A site that joins an exposed β-strand to a helical surface poses a mixed chemical problem: a binder must satisfy backbone hydrogen bonds and cover nonpolar side chains while accommodating charges of both signs. The target here was a Septum formation-related domain-containing protein from Clavibacter, possibly a single domain of it, and the binder was a 65-residue minibinder. All structures and binding outcomes were computational estimates, and none was measured.

Target sequence: MLLLVGLFYLGQRLGSAAAPDAAPVATATPEATPTPSPTPTDPVQGPAAAGVQAWDALLGGECIDPYTTPWEEEFTVVDCGSEHHAQMVARVALPQTGDTFPGEEAVRDSADELCIADTVIDYAAARGYSDVQYQSAYPISQDEWTAGDRDAYCFVSRAGGGTFTNSIGKPQPPVVP

Starting binder: RKRDERAYILILDDDDGEFEFIVFYYLDEDGNISVTKVIDGDNVYYDKEVFEYFAKILKEILKLN

The two are predicted to dock like this:
């Protein structure tokens, strides 16, 4: 009563498909390899650590003070329970793909749509301040697009120049920096 | 950068309740408000009359001119 299992696995493969239960699986000692290969960057859970951060180190959720524009090279991240003039509420992947820069208007329109989502801005929290405004930063040139800048950075602040003392953003997923 | 588009999360209050709008705008070269889109819940407005209405409101709120 020899089953079909043993007959099928012999005819089909060269070094690939071992069929049966009897295949040896493990060696007694995998060699400890001292040379770790770099892995692709794993997603990172924001917010970034407090202190001075480059614009492209922001991950989502960072409370920021001072603030003037989303286009700065660096931001100072502070605790969200402290007074802060702005929050970078999300870093979101733009939907456009390919090597050709889609154009500033198309990218801005995508950023605007992504950044105003209920999953990004906590509108209930925002209503506590009456003058919340949104701005974003995004790639604006072929050179930036070619360099791999493919995210929008969503910022909230107060139009009257006041501060927040809490988060205006929803929790964000980890991002690939 | 010639255009700094932003959105104001606007709450209007009257006797019948509060109404929330997301008003997209920029300041043009003359410093005037140019509204480009208005969102009211699930509704999106591109009407010129809607733009003029919210531009006047934002001018008062932002204390321009």
């Amino acid at each position: 009563m020899l089953l079909l299992v043993g007959l099928f696995y012999l005819g089909q493969r060269l070094g690939s498909a071992a069929a049966p239960d009897a295949a040896p699986v493990a060696t007694a000692t995998p060699e400890a390899t001292p040379t770790p290969s770099p892995t692709p960057t794993d997603p990172v859970q924001g917010p970034a650590a407090a202190g001075v951060q480059a614009w492209d180190a922001l991950l989502g959720g960072e409370c920021i003070d001072p603030y003037t524009t989303p286009w700065e090279e660096e931001f100072t991240v502070v605790d969200c329970g402290s007074e802060h003039h702005a929050q970078m509420v999300a870093r979101v992947a733009l939907p456009q793909t390919g090597d050709t820069f889609p154009g500033e208007e198309a990218v801005r329109d995508s950023a605007d749509e992504l950044c105003i989502a209920d999953t990004v801005i906590d509108y209930a929290a925002a209503r506590g301040y009456s003058d919340v405004q949104y701005q974003s930063a995004y790639p604006i040139s072929q050179d930036e697009w070619t360099a791999g800048d493919r995210d929008a950075y969503c910022f909230v602040s107060r139009a009257g120049g006041g501060t927040f003392t809490n988060s205006i953003g929803k929790p964000q997923p980890p991002v690939v920096p | 950068r010639k255009r700094d588009e932003r959105a104001y999360i606007l709450i209007l209050d009257d006797d019948d309740g509060e109404f929330e709008f997301i008003v997209f705008y920029y300041l043009d070269e003359d410093g005037n408000i140019s509204v480009t889109k208005v969102i009211d819940g699930d509704n999106v407005y591109y009407d010129k009359e809607v733009f003029e209405y919210f531009a006047k409101i934002l001018k008062e709120i932002l204390k321009l001119n």

The binder's first strand paired with target V132 and Y134, its second lay against the helical residues D112, I116 and Y123, and its N-terminal loop reached W71, R108 and I140. Each trial altered the running best, initially this starting design.

## Trial 1: F24Y

F24Y added a hydroxyl to a second-strand ring that rested on target D112 and I116. The substitution was predicted to diminish binding greatly. Y24 hydrogen-bonded to Y134 and the D112 backbone but left I116, and binder E20 lost its salt bridge to target R127. The new polar bonds apparently did not repay those losses.

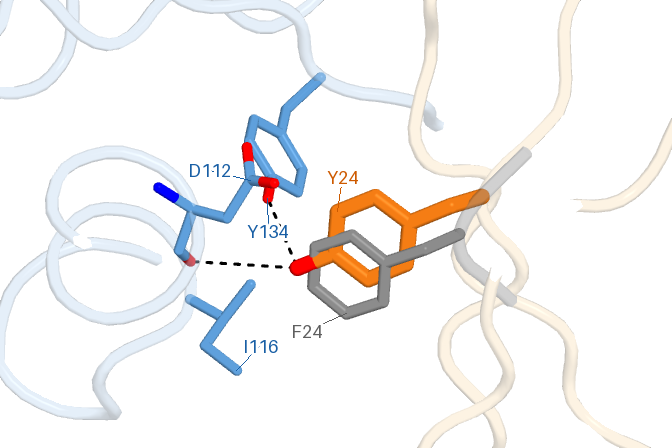
F24Y near target D112, I116 and Y134, with the old side chain gray, the new one orange and target residues blue. These views use one predicted model apiece and draw its polar contacts as dashes; the text counts only contacts that most of the models share.

## Trial 2: E5Q

Binder E5, a loop residue close to target D112, formed a salt bridge with R108. When E5Q removed its charge, the modelled interaction became much weaker. The binder shifted, and Q5 only grazed target Q135, suggesting that the carboxylate had helped position the loop.

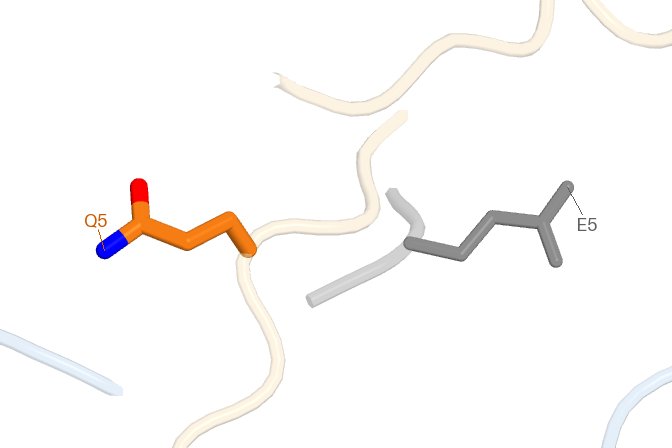
E5Q, with the old binder laid onto the new pose and no target residue close enough to draw.

## Trial 3: I9R

I9R replaced a first-strand isoleucine nestled against target I121, Y123 and V132. Predicted affinity was lower. R9 kept the backbone bond to V132 and touched Y123 and Y134, but it left I121 and approached R127. A positive charge probably suited neither the nonpolar patch nor the neighbouring arginine.

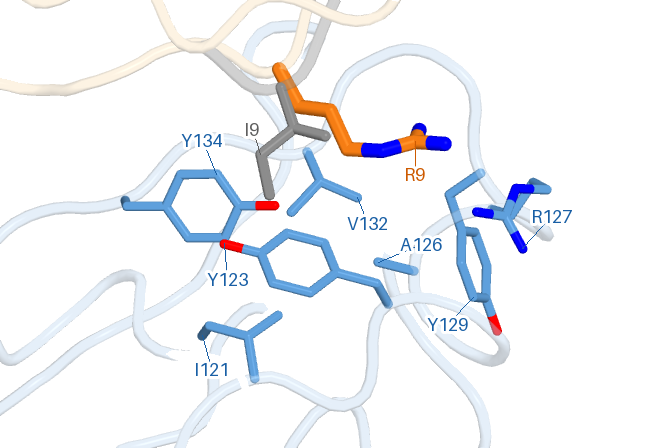
I9R among target I121, Y123, R127, V132 and Y134.

## Trial 4: D4N and I9S

D4N neutralized a loop aspartate hydrogen-bonded to target Q135, while I9S shortened the side chain on I121, Y123 and V132. The pair made a far poorer predicted binder, for which no reliable pose emerged. Lost nonpolar bulk was a plausible cause, although neither substitution was tested alone.

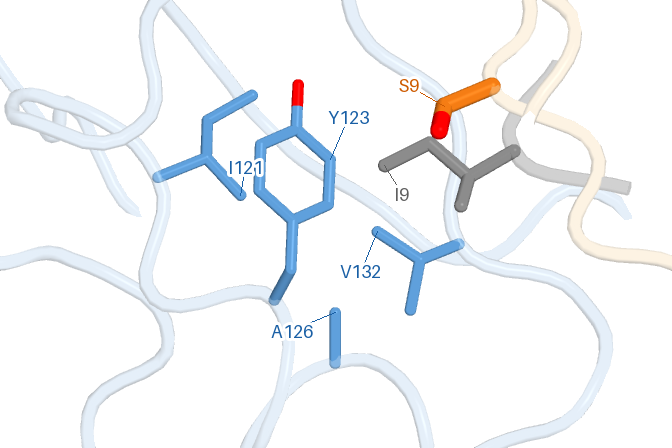
I9S with target I121, Y123, A126 and V132.

## Trial 5: F24M and Y25S

F24M exchanged the ring on target D112 and I116 for a flexible chain, and Y25S trimmed a tyrosine that brushed Q133. Predicted affinity fell sharply. M24 retained both contacts and added Y134, but S25 had no lasting partner, and the binder shifted, pulling its I9 off target I121. Either ring may have helped seat the strands.

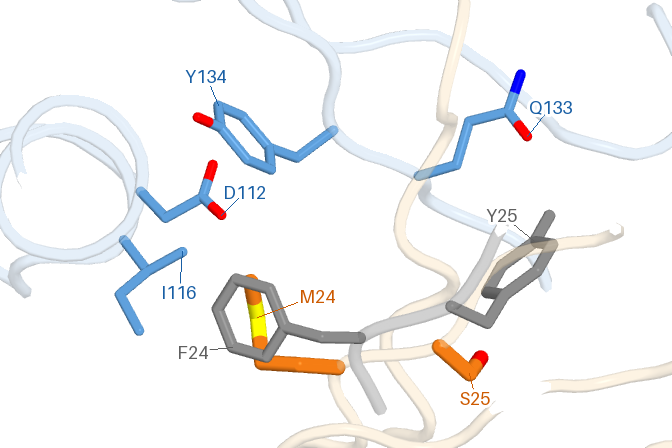
F24M and Y25S beside target D112, I116, Q133 and Y134.

## Trial 6: A7M and I22T

A7M enlarged the first-strand residue paired with target Y134, and I22T made the second-strand contact with I116 and Y123 smaller and more polar. The modelled interaction was much weaker, and the binder could not be placed with confidence. Crowding at position 7, poorer nonpolar cover at 22, or both could have been responsible.

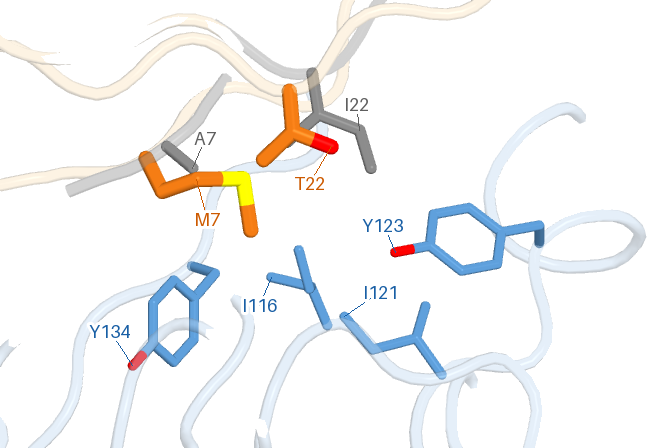
A7M and I22T near target I116, I121, Y123 and Y134.

## Trial 7: K2P

K2P put proline in place of a loop lysine that had no consistent target contact. It was predicted to boost binding, and this design became the running best. P2 settled against target W71 and I140, and binder Y25 gained a hydrogen bond to target Q133. Proline probably offered those nonpolar residues a compact partner while restraining the loop.

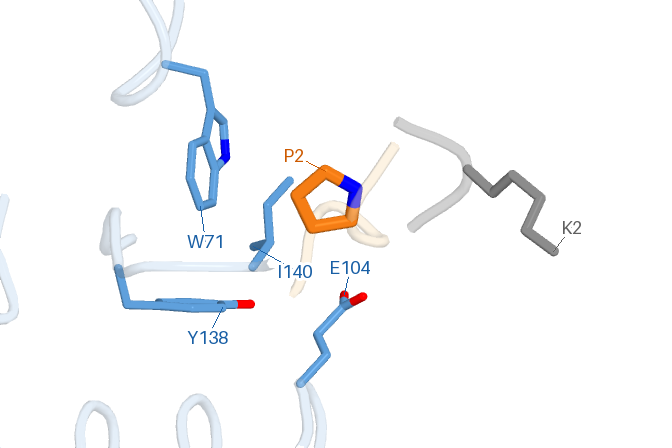
K2P near target W71, E104, Y138 and I140, with the old binder laid onto the new pose.

## Trial 8: A7F

On the K2P background, A7F introduced a large ring where alanine lay against target Y134 and hydrogen-bonded to its backbone. The result was a much poorer predicted binder. F7 instead met target R108 in a displaced pose, and binder P2 and D4 lost their partners. As with methionine earlier, the strand pairing may have lacked room for the extra bulk.

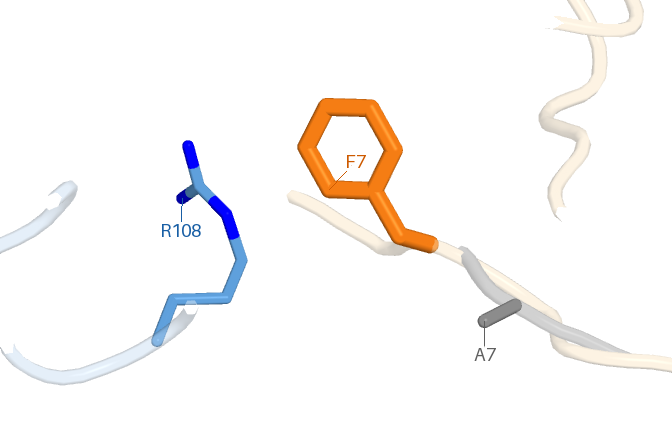
A7F beside target R108, with the old binder laid onto the new pose.

## Trial 9: D4E and I11L

D4E lengthened the aspartate bonded to target Q135, and I11L reshaped a first-strand side chain touching R127. Together they were predicted to diminish binding. L11 still touched R127, whereas E4 turned from Q135 to hydrogen-bond with target T69 and contact W71. That exchange was the more visible change, but its effect was not isolated.

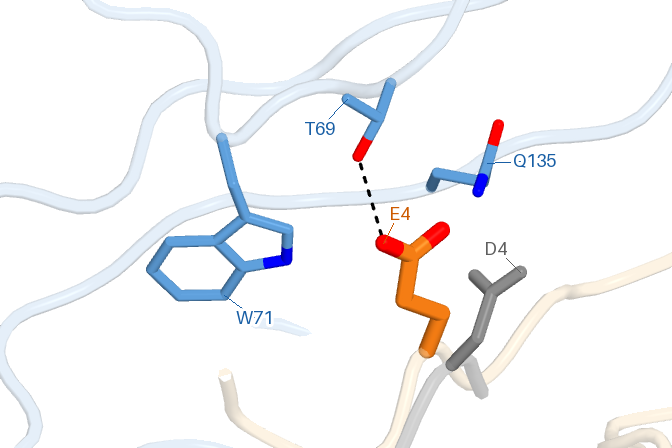
D4E with target T69, W71 and Q135.

## Trial 10: E5N and R6A

E5N neutralized the partner of target R108, and R6A truncated the first-strand arginine lying on Q135. Predicted affinity was far lower. N5 still touched R108 without a salt bridge, and A6 only skimmed target Q133, Y134 and Q135. Both losses may have contributed.

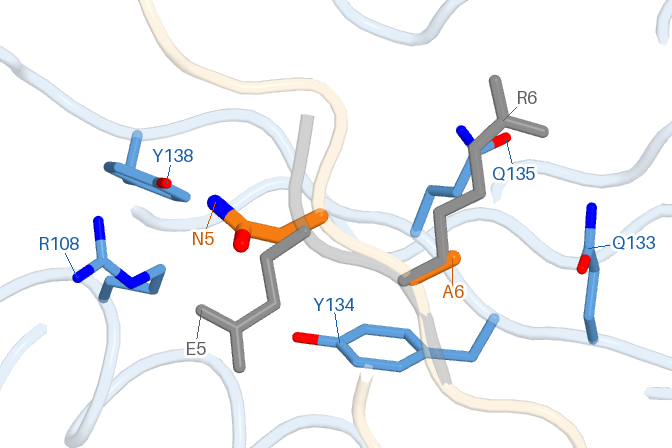
E5N and R6A near target R108, Q133, Y134 and Q135, with the old binder laid onto the new pose.

## Trial 11: R6H

With R6H, a short ring replaced the arginine on target Q135. The modelled interaction weakened markedly. H6 touched Q133 and hydrogen-bonded to Q135, but binder Y8 lost a hydrogen bond to the target S130 backbone, and binder I9 left I121. The local gain seemed to come at the expense of contacts farther along the strand.

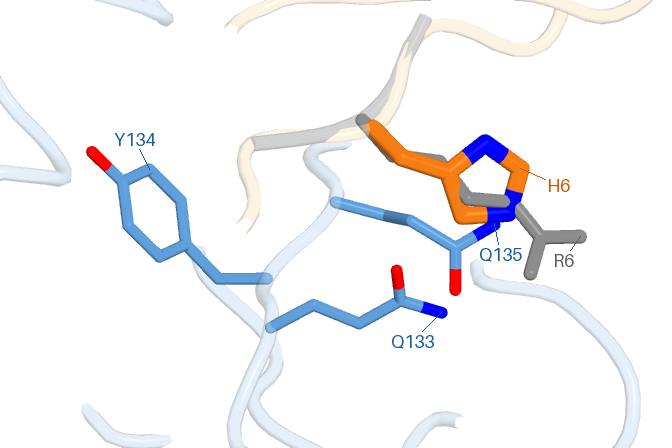
R6H against target Q133, Y134 and Q135.

## Trial 12: I22D

I22D placed a carboxylate where isoleucine covered target I116 and Y123. This was a far poorer predicted binder, even though D22 still touched I116 and hydrogen-bonded to Y123, and binder K37 gained a salt bridge to target D112. Stripping water from a charge on this nonpolar surface was probably costly.

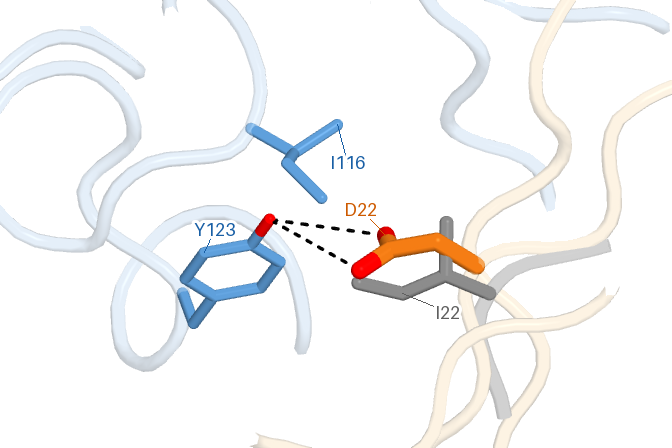
I22D beside target I116 and Y123.

## Trial 13: Y8N and Y25E

Y8N removed a ring that lay on target D131 and A159 and hydrogen-bonded to the S130 backbone, while Y25E replaced the tyrosine bonded to Q133. Predicted affinity dropped steeply. N8 bonded to Q133 but reached none of the former partners, and E25 made only glancing contact with Q133. The tyrosines' reach may have mattered, though their shares could not be separated.

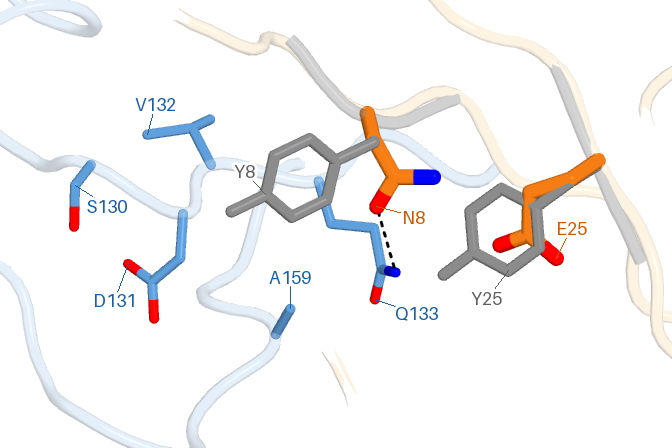
Y8N and Y25E near target S130, D131, Q133 and A159.

## Trial 14: R6K and I9K

R6K kept the charge over target Q135, and I9K added one at the patch formed by I121, Y123 and V132. The substitutions were predicted to diminish binding severely. K6 stayed on Q135, but the binder shifted, and K9 lost the V132 backbone bond and lay on Y123 near R127. The resemblance to I9R suggested repulsion again, without ruling out a cost from R6K.

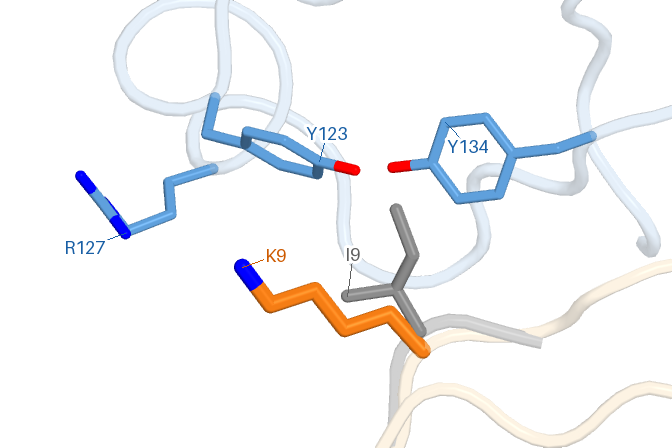
I9K near target Y123, R127 and Y134, with the old binder laid onto the new pose.

## Trial 15: E5L

E5L substituted a nonpolar side chain for the glutamate paired with target R108. The modelled interaction grew far weaker. L5 still leaned on R108 and no longer placed a like charge near D112, but this apparently did not make up for losing the carboxylate.

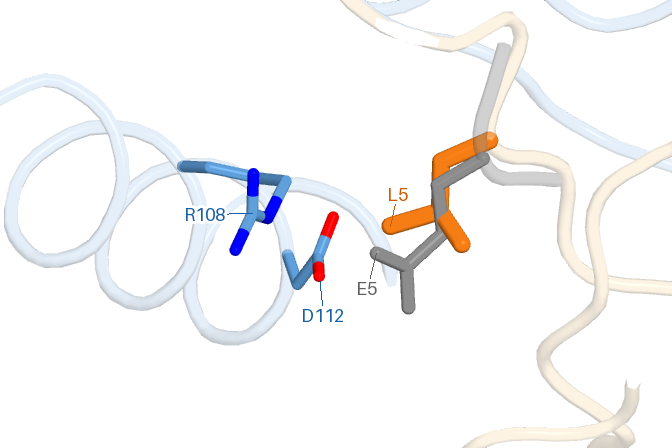
E5L with target R108 and D112.

## Trial 16: R3F and I9F

R3F replaced a loop arginine near the like-charged target R108, and I9F enlarged the side chain on I121, Y123 and V132. Predicted affinity was higher, and both substitutions entered the running best. F3 lay against R108, while F9 kept the isoleucine's contacts and added Y134. Relief of repulsion and fuller nonpolar packing could each have helped. Binder E5 still touched R108 but lost its salt bridge, so that bond was evidently dispensable in this setting.

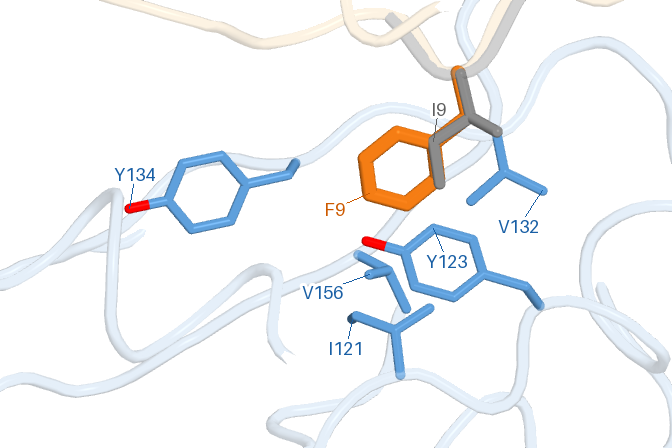
I9F among target I121, Y123, V132, Y134 and V156.

## What the predictions favored

The best design overall carried K2P, R3F and I9F. It was a far better predicted binder than the start, with a confidently modelled interface.

Final binder: RPFDERAYFLILDDDDGEFEFIVFYYLDEDGNISVTKVIDGDNVYYDKEVFEYFAKILKEILKLN

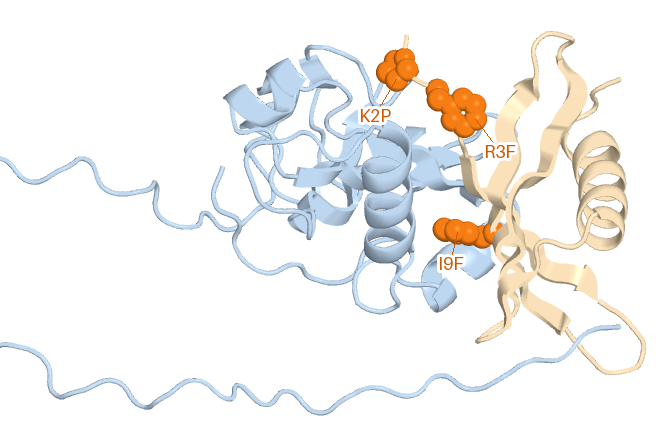
The final complex, with the target pale blue, the binder pale orange and side chains that differ from the start as orange spheres.

The predictions favored a binder strand paired with target V132 and Y134, with small alanine at position 7 and a large nonpolar side chain at 9 covering I121 and Y123. Beside it, they favored isoleucine at 22 and phenylalanine at 24 over target I116. In the binder's loop, the preferred residues were proline at 2 against target W71 and I140, and glutamate at 5 beside R108. Phenylalanine at 3 and 9 was supported only as a pair. Binder R6 on target Q135 was best retained, as were D4, Y8 and Y25 with their hydrogen bonds, although those three were changed only in combinations.

The changes to avoid were bulk at binder position 7, positive charge at 9, polar groups at 22 or 24, and loss of the carboxylate at 5. New hydrogen bonds repeatedly failed to improve predicted binding when they came at the expense of nonpolar packing.